# Side-chain swaps in a nanobody designed against V-type ATP synthase subunit F

The target is V-type ATP synthase subunit F from Candidatus Nanohaloarchaea.

Target sequence: MRSIATLGTKDFNLGFKLAGVDKTYTDTSEFEQILDEGRHGILVVQGDTYQELPGRLRERADSSAEPVVVPLSEEAESERLDRKIKQAIGTDITE

Starting nanobody, numbered sequentially rather than by an antibody scheme: QVQLAESGGGLVQPGGSLRLSCSASGGKARIYVNGWYRQAPGKQRELVASILTVPVEKTNYADSVKGRFTISRDNVEKRVYLEMNNLKPEDTAVYYCNAFNVRGQYWGQGTQVTVSS

This is the structural model for those sequences.
Amino acid sequence: MRSIATLGTKDFNLGFKLAGVDKTYTDTSEFEQILDEGRHGILVVQGDTYQELPGRLRERADSSAEPVVVPLSEEAESERLDRKIKQAIGTDITE
Amino acid sequence: QVQLAESGGGLVQPGGSLRLSCSASGGKARIYVNGWYRQAPGKQRELVASILTVPVEKTNYADSVKGRFTISRDNVEKRVYLEMNNLKPEDTAVYYCNAFNVRGQYWGQGTQVTVSS
């Protein structure tokens, strides 16, 4: 199974850590390095954190396949979020 | 914002089974983690089981309940379940439903489970 990581505040990351996601990031300056290294299959990003990224990094995140970047915002219904979840599921190979 | 309500607690004999249910209402943001916690008298609240629902489904269990308890989620009805089998007196506690969304962490009021020989 490809690894899942998260990027967001400590409070955002806490829920994922309690659910067994071990790798979490809080520093947005690491975002480009995370994309460059491609060590994770899926990167879940807190929506507010995602919106604060420079536009070039958001564009790069949107096209990334490894990791697939899944922004989570307050919006419960989002075609973009649903598309990203479907993309992430398609890259999640059962071990 | 999100209100959680548990049901399904009660009195059961050792070896018996119960199914806890948790409904979520209110709130607009997608819940990405649900959990069940329990607290026995004089003890600290402890994680029993959790389920991640975004980006993929992933479950996790406390060692003391592995093989006996199953967490599941009905995404259509927005309900979370804890199926508890082969119950033991040590499982006696108040069970709490828990949820996370991007706004924070939420708790239900709790439901009593009593396993009495």
């Amino acid at each position: 199974m490809r690894s899942i990581a998260t990027l967001g505040t400590k409070d955002f990351n806490l829920g994922f850590k309690l659910a067994g996601v071990d790798k979490t990031y809080t520093d947005t300056s690491e975002f480009e390095q995370i994309l460059d290294e491609g060590r994770h299959g899926i990167l879940v990003v807190q929506g507010d954190t995602y919106q604060e990224l420079p536009g070039r990094l958001r564009e790069r995140a949107d096209s990334s396949a490894e990791p697939v970047v899944v922004p989570l915002s307050e919006e419960a219904e989002s075609e973009r979020l649903d598309r990203k979840i479907k993309q992430a599921i398609g890259t999640d190979i059962t071990e | 914002q999100v209100q959680l309500a548990e049901s399904g607690g009660g009195l059961v004999q050792p070896g018996g089974s119960l199914r806890l249910s948790c409904s979520a209402s209110g709130g607009k943001a997608r819940i990405y983690v649900n959990g069940w916690y329990r607290q026995a008298p004089g003890k600290q609240r402890e994680l029993v089981a959790s389920i991640l629902t975004v980006p993929v489904e992933k479950t996790n269990y406390a060692d003391s309940v592995k093989g006996r308890f199953t967490i599941s989620r009905d995404n259509v009805e927005k309900r979370v379940y804890l199926e508890m089998n082969n119950l033991k007196p040590e499982d006696t506690a108040v069970y709490y439903c828990n949820a996370f969304n991007v706004r924070g962490q939420y708790w239900g009021q709790g439901t009593q489970v009593t396993v009495s020989s």

Every structure and every outcome described here comes from computational prediction, not from measurement.

## 1. R30I in CDR1

The R30I swap is predicted to be neutral. The nanobody's R30 hydrogen-bonds to the backbone of target A76, lies against L81 and forms a salt bridge with D82. Isoleucine can make neither polar interaction, and instead offers nonpolar contact to target L72, A76 and L81. The new packing may roughly offset what is lost. The starting design remains the parent sequence.

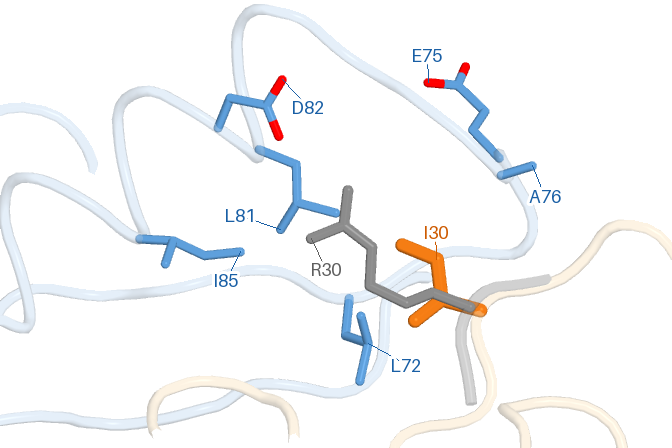
R30I near target L72, A76, L81 and D82, with the old side chain in gray, the new one in orange and target residues in blue. In every panel, a dashed line is a polar contact in that particular model; the text goes by what most predictions agree on, which may be fewer bonds.

## 2. S50K in CDR2

The S50K mutant is predicted to bind more weakly. The small S50 makes a hydrogen bond to the backbone of L18, in a target helix. Lysine loses that bond and rests against target L18 and A19. A long, charged side chain is probably a poor substitute for a short hydroxyl beside these nonpolar residues, and S50 stays.

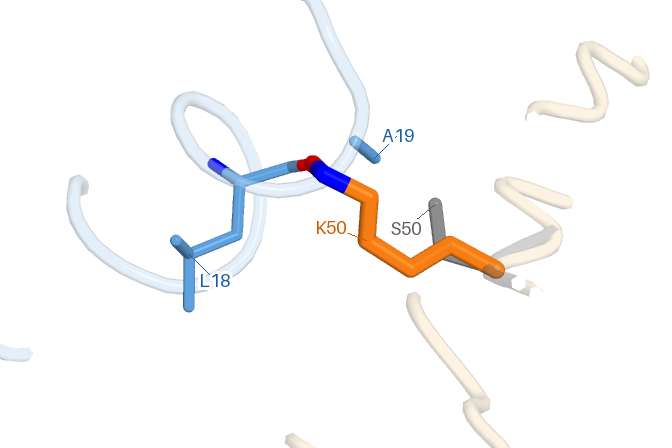
S50K beside target L18 and A19.

## 3. V102P in CDR3

V102P is predicted to be tolerated, with no gain. The nanobody's valine touches target L72, S73 and E74, while proline keeps S73 and E74 but lets go of L72. Neither that particular contact nor the extra backbone freedom of valine seems essential. The parent sequence is unchanged.

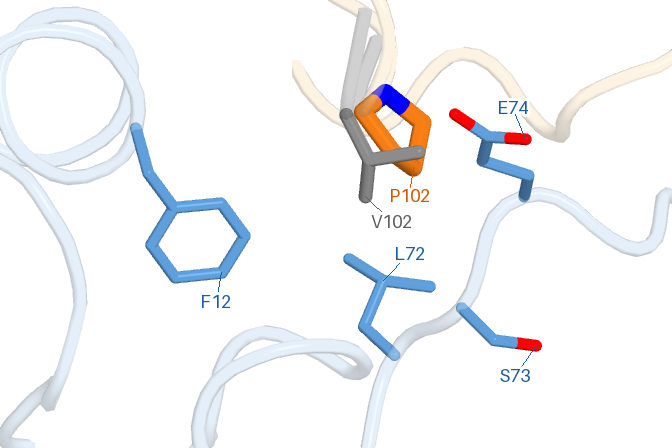
V102P with target F12, L72, S73 and E74.

## 4. V56Y in CDR2

With V56Y, the modelled interaction gets stronger. Valine at this position reaches only target I89. Tyrosine retains that helix contact, extends to M1 and the strand residues I4 and I42, and adds a hydrogen bond to the backbone of target R2.

The likely explanation is that valine leaves much of a hydrophobic patch uncovered. Tyrosine has a broad ring to cover it and a hydroxyl that can pair with exposed backbone, although this mutant does not separate the two contributions. Y56 is carried into the parent sequence.

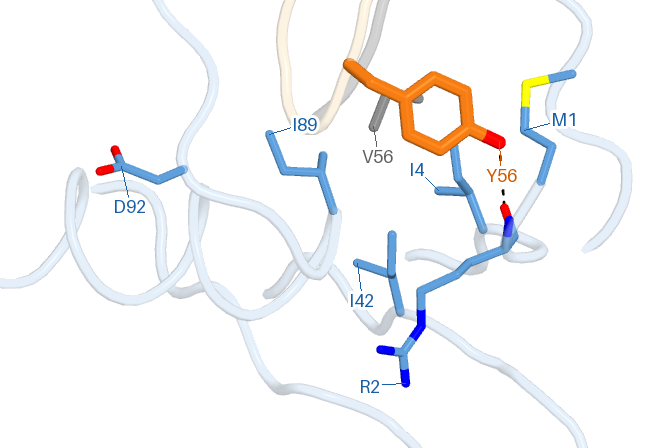
V56Y among target M1, R2, I4, I42 and I89.

## 5. K28R in CDR1

Swapping K28 for arginine leaves predicted binding about the same. The lysine only grazes the target loop at E74 and A76, and so does the arginine. Both are long and positively charged, and neither engages the target enough for the difference in their tips to be likely to matter. K28 is retained.

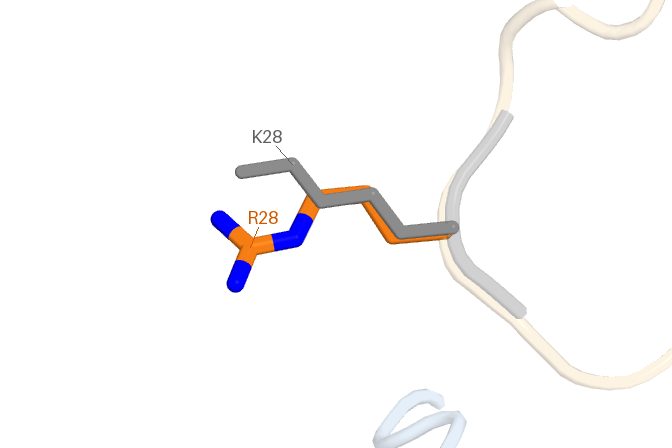
K28R, with no target residue near enough to be drawn.

## 6. F100P in CDR3

F100P is predicted to be damaging. The nanobody's phenylalanine lies across L14, G15 and L18 of a target helix, whereas proline reaches only L18. Glycine has no side chain, so G15 leaves an open spot on the helix that a flat ring is well suited to cover.

The changes also spread beyond CDR3. Nanobody A29 loses contact with target E74, and nanobody R30 and Y32 lose their hydrogen bonds to the backbones of A76 and F12, respectively. Nanobody N60 gains a contact with target A19. Both the missing ring and proline's constraint on the loop could contribute to the result. The parent sequence keeps F100.

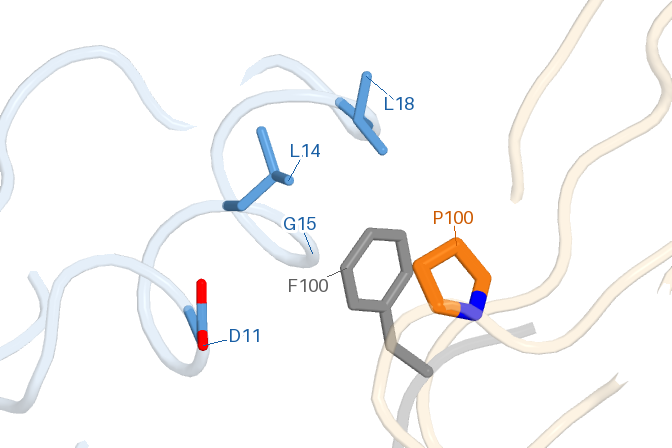
F100P against target D11, L14, G15 and L18.

## 7. Y32S in CDR1

The Y32S swap is predicted to be neutral. Y32 hydrogen-bonds to the backbone of target F12 and nestles against F12, F16 and L72, while serine keeps only the F16 contact. Elsewhere, nanobody R30 and S50 lose their hydrogen bonds to the target backbone, and nanobody V54 parts from L72.

The contacts do not explain why so many losses cost so little. They are a reminder that an extensively engaged residue need not be indispensable. With nothing gained, Y32 stays.

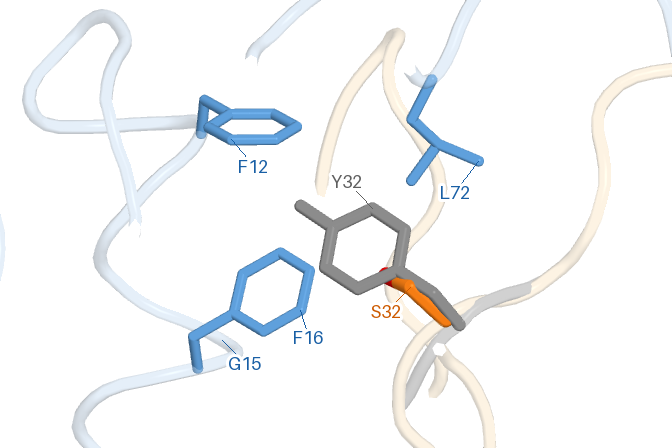
Y32S with target F12, G15, F16 and L72.

## 8. F100L in CDR3

The modelled interaction gets weaker with F100L. Leucine touches target G15 but misses L14 and L18, both of which phenylalanine reaches. Nanobody V54 picks up a contact with target I85, and nanobody N60 a hydrogen bond to the backbone of L18, but these evidently do not compensate.

Leucine is hydrophobic and lacks proline's backbone restriction, yet both swaps are predicted to hurt. Together they suggest that this position needs the breadth of the aromatic ring to span the helix surface. F100 is kept.

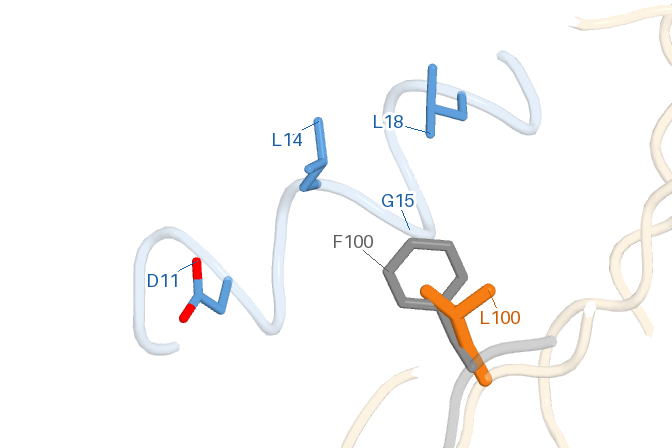
F100L against target D11, L14, G15 and L18.

## 9. R30I in CDR1

Made on the parent sequence that carries Y56, R30I is predicted to be beneficial. Arginine again gives up its hydrogen bond to target A76, its packing with L81 and its salt bridge with D82. In this model the isoleucine simply rests against A76.

The contacts alone do not account for the gain. One possibility is that an exposed salt bridge is worth little once water is displaced and a flexible arginine is held still. The same swap is predicted to be neutral in the starting design, so its value appears to depend on the rest of the nanobody. I30 joins Y56 in the parent sequence.

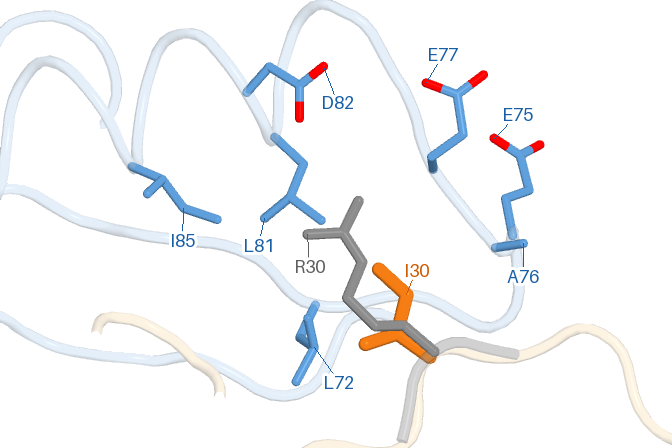
R30I near target L72, A76, E77, L81 and D82.

## 10. V54T in CDR2

V54T is expected to hurt binding. Both valine and threonine contact L72 on a target strand, so the interaction partner does not change. The two side chains have nearly the same shape, but threonine has a hydroxyl in place of a methyl group. The probable cost is a polar group set beside a leucine, with no hydrogen bond to the target in return. V54 stays.

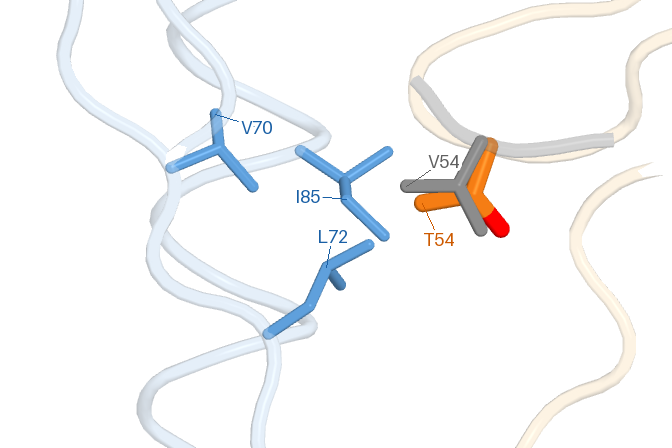
V54T near target V70, L72 and I85.

## 11. K28R in CDR1

On the parent sequence with I30 and Y56, K28R is predicted to make no real difference. Here the nanobody's residue 28 forms a backbone-to-backbone hydrogen bond with target A76, whether it is lysine or arginine. Such a bond does not use the side chain, which fits the unchanged outcome. The swap is not adopted.

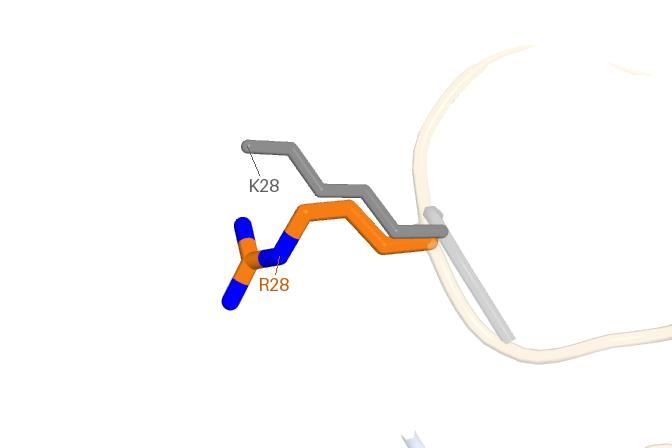
K28R, shown without target residues because none is close enough.

## 12. V33Q in CDR1

The V33Q mutant is predicted to bind more tightly. Valine sits against G15 and A19 of the target helix. Glutamine gives up A19, stays against G15 and adds a hydrogen bond to the G15 backbone.

The backbone is unusually accessible at a glycine, and glutamine's amide has the reach to use it. This bond plausibly outweighs the lost nonpolar contact. Unlike the threonine tried at position 54, this polar side chain finds a partner on the target. Q33 is carried forward alongside I30 and Y56.

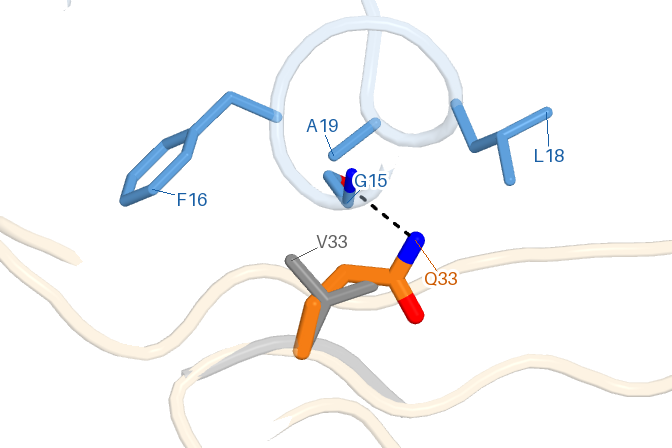
V33Q beside target G15, F16, L18 and A19.

## 13. A29L in CDR1

A29L is predicted to be tolerated but brings no advantage. Alanine touches E74 in the target loop, and the larger leucine finds no further partner. Extra hydrophobic bulk probably has little to offer next to a charged glutamate. The parent sequence keeps A29.

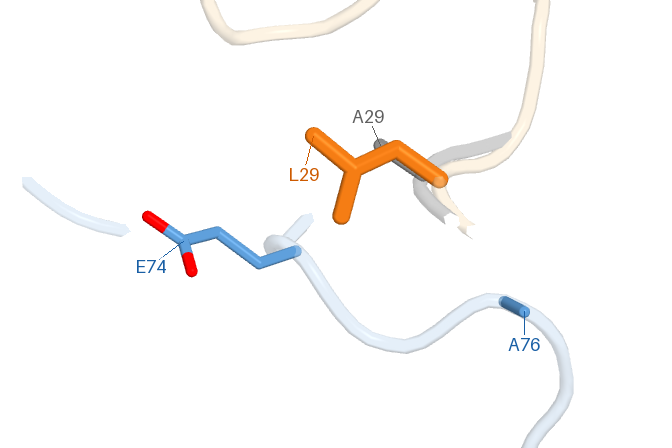
A29L next to target E74 and A76.

## 14. K28R in CDR1

With Q33 now present, K28R is again predicted to be neutral. Lysine brushes target E74 and A76, and arginine brushes only E74. Nanobody I30 also loses a contact with target E77, at no apparent cost. Across the different parent sequences, the choice between these positive side chains seems unimportant, and K28 remains.

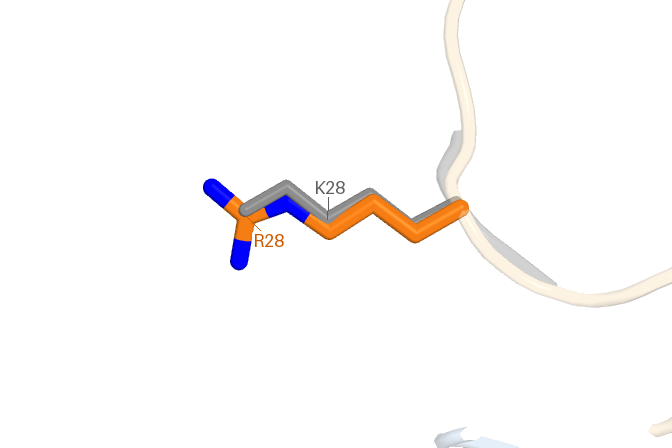
K28R, with the target's residues too distant to be included.

## 15. V54I in CDR2

The modelled interaction is essentially unchanged by V54I. In this parent sequence, valine makes only glancing contact with target F16 and L72. Isoleucine adds an equally light touch on I85. Taken with V54T, this suggests that staying nonpolar matters more here than a small increase in size. V54 is retained.

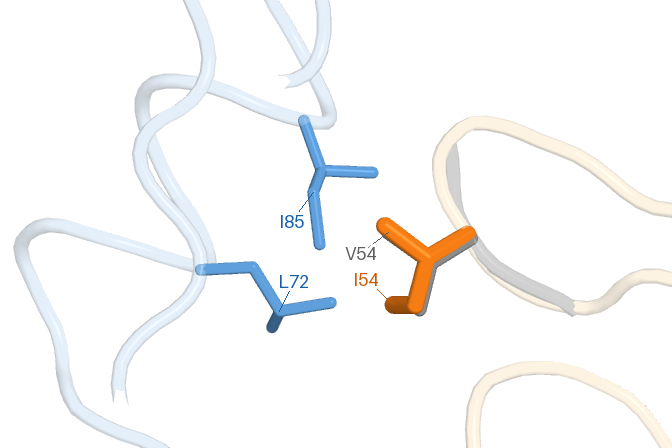
V54I near target L72 and I85.

## 16. K58M in CDR2

K58M is predicted to be neutral. Lysine and methionine both lie against G20 in a target loop. Each has a long, unbranched side chain, so the contact probably depends on that shared feature and not on lysine's charge. The parent sequence stays as it is.

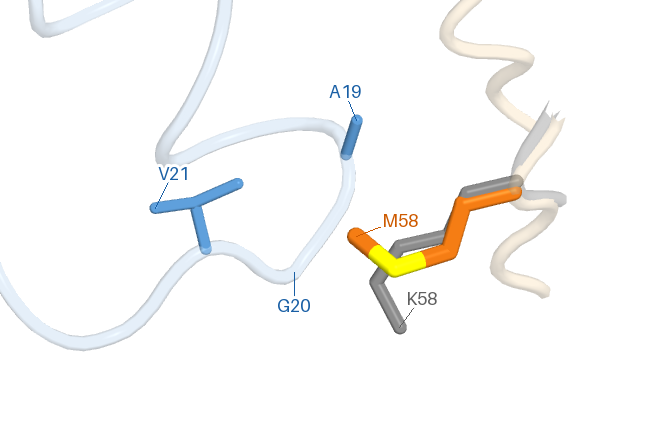
K58M beside target A19, G20 and V21.

## The final design and what the target wants

The best design carries R30I, V33Q and V56Y. It is predicted to bind far more tightly than the starting nanobody, and its interface is modelled with confidence.

Final sequence: QVQLAESGGGLVQPGGSLRLSCSASGGKAIIYQNGWYRQAPGKQRELVASILTVPYEKTNYADSVKGRFTISRDNVEKRVYLEMNNLKPEDTAVYYCNAFNVRGQYWGQGTQVTVSS

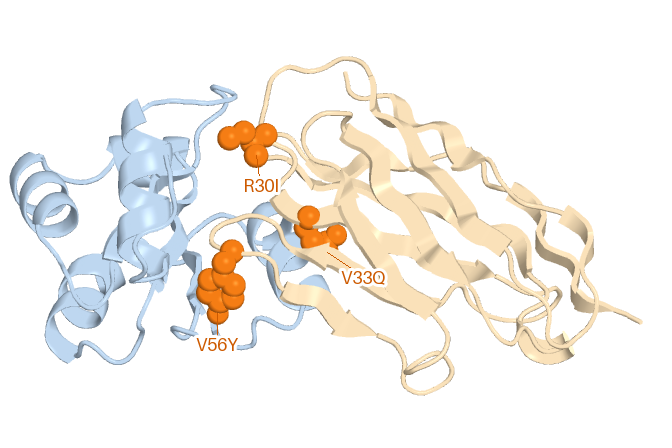
The whole final complex, with the target in pale blue, the nanobody in pale orange and the side chains that differ from the start as orange spheres.

Along the target helix that contains G15, the predictions favor a broad aromatic ring at nanobody position 100, covering L14, G15 and L18. They also favor side chains that hydrogen-bond to this helix's backbone: glutamine at 33 for G15, and a small serine at 50 for L18.

On the target's hydrophobic patch of M1, I4, I42 and I89, they favor tyrosine at nanobody position 56, which also bonds to the backbone of R2. Near target L72 and A76, they favor nonpolar, branched side chains: valine or isoleucine at 54 and, with Y56 present, isoleucine at 30.

Nanobody L52 and P55 provide further packing, and R103 forms a salt bridge with target E74, but their importance is untested. Positions 28, 29, 32, 58 and 102 tolerate the swaps tried without a predicted gain. The changes the predictions disfavor are a smaller, nonaromatic residue at 100, a long, charged one at 50 and an unpaired polar group at 54.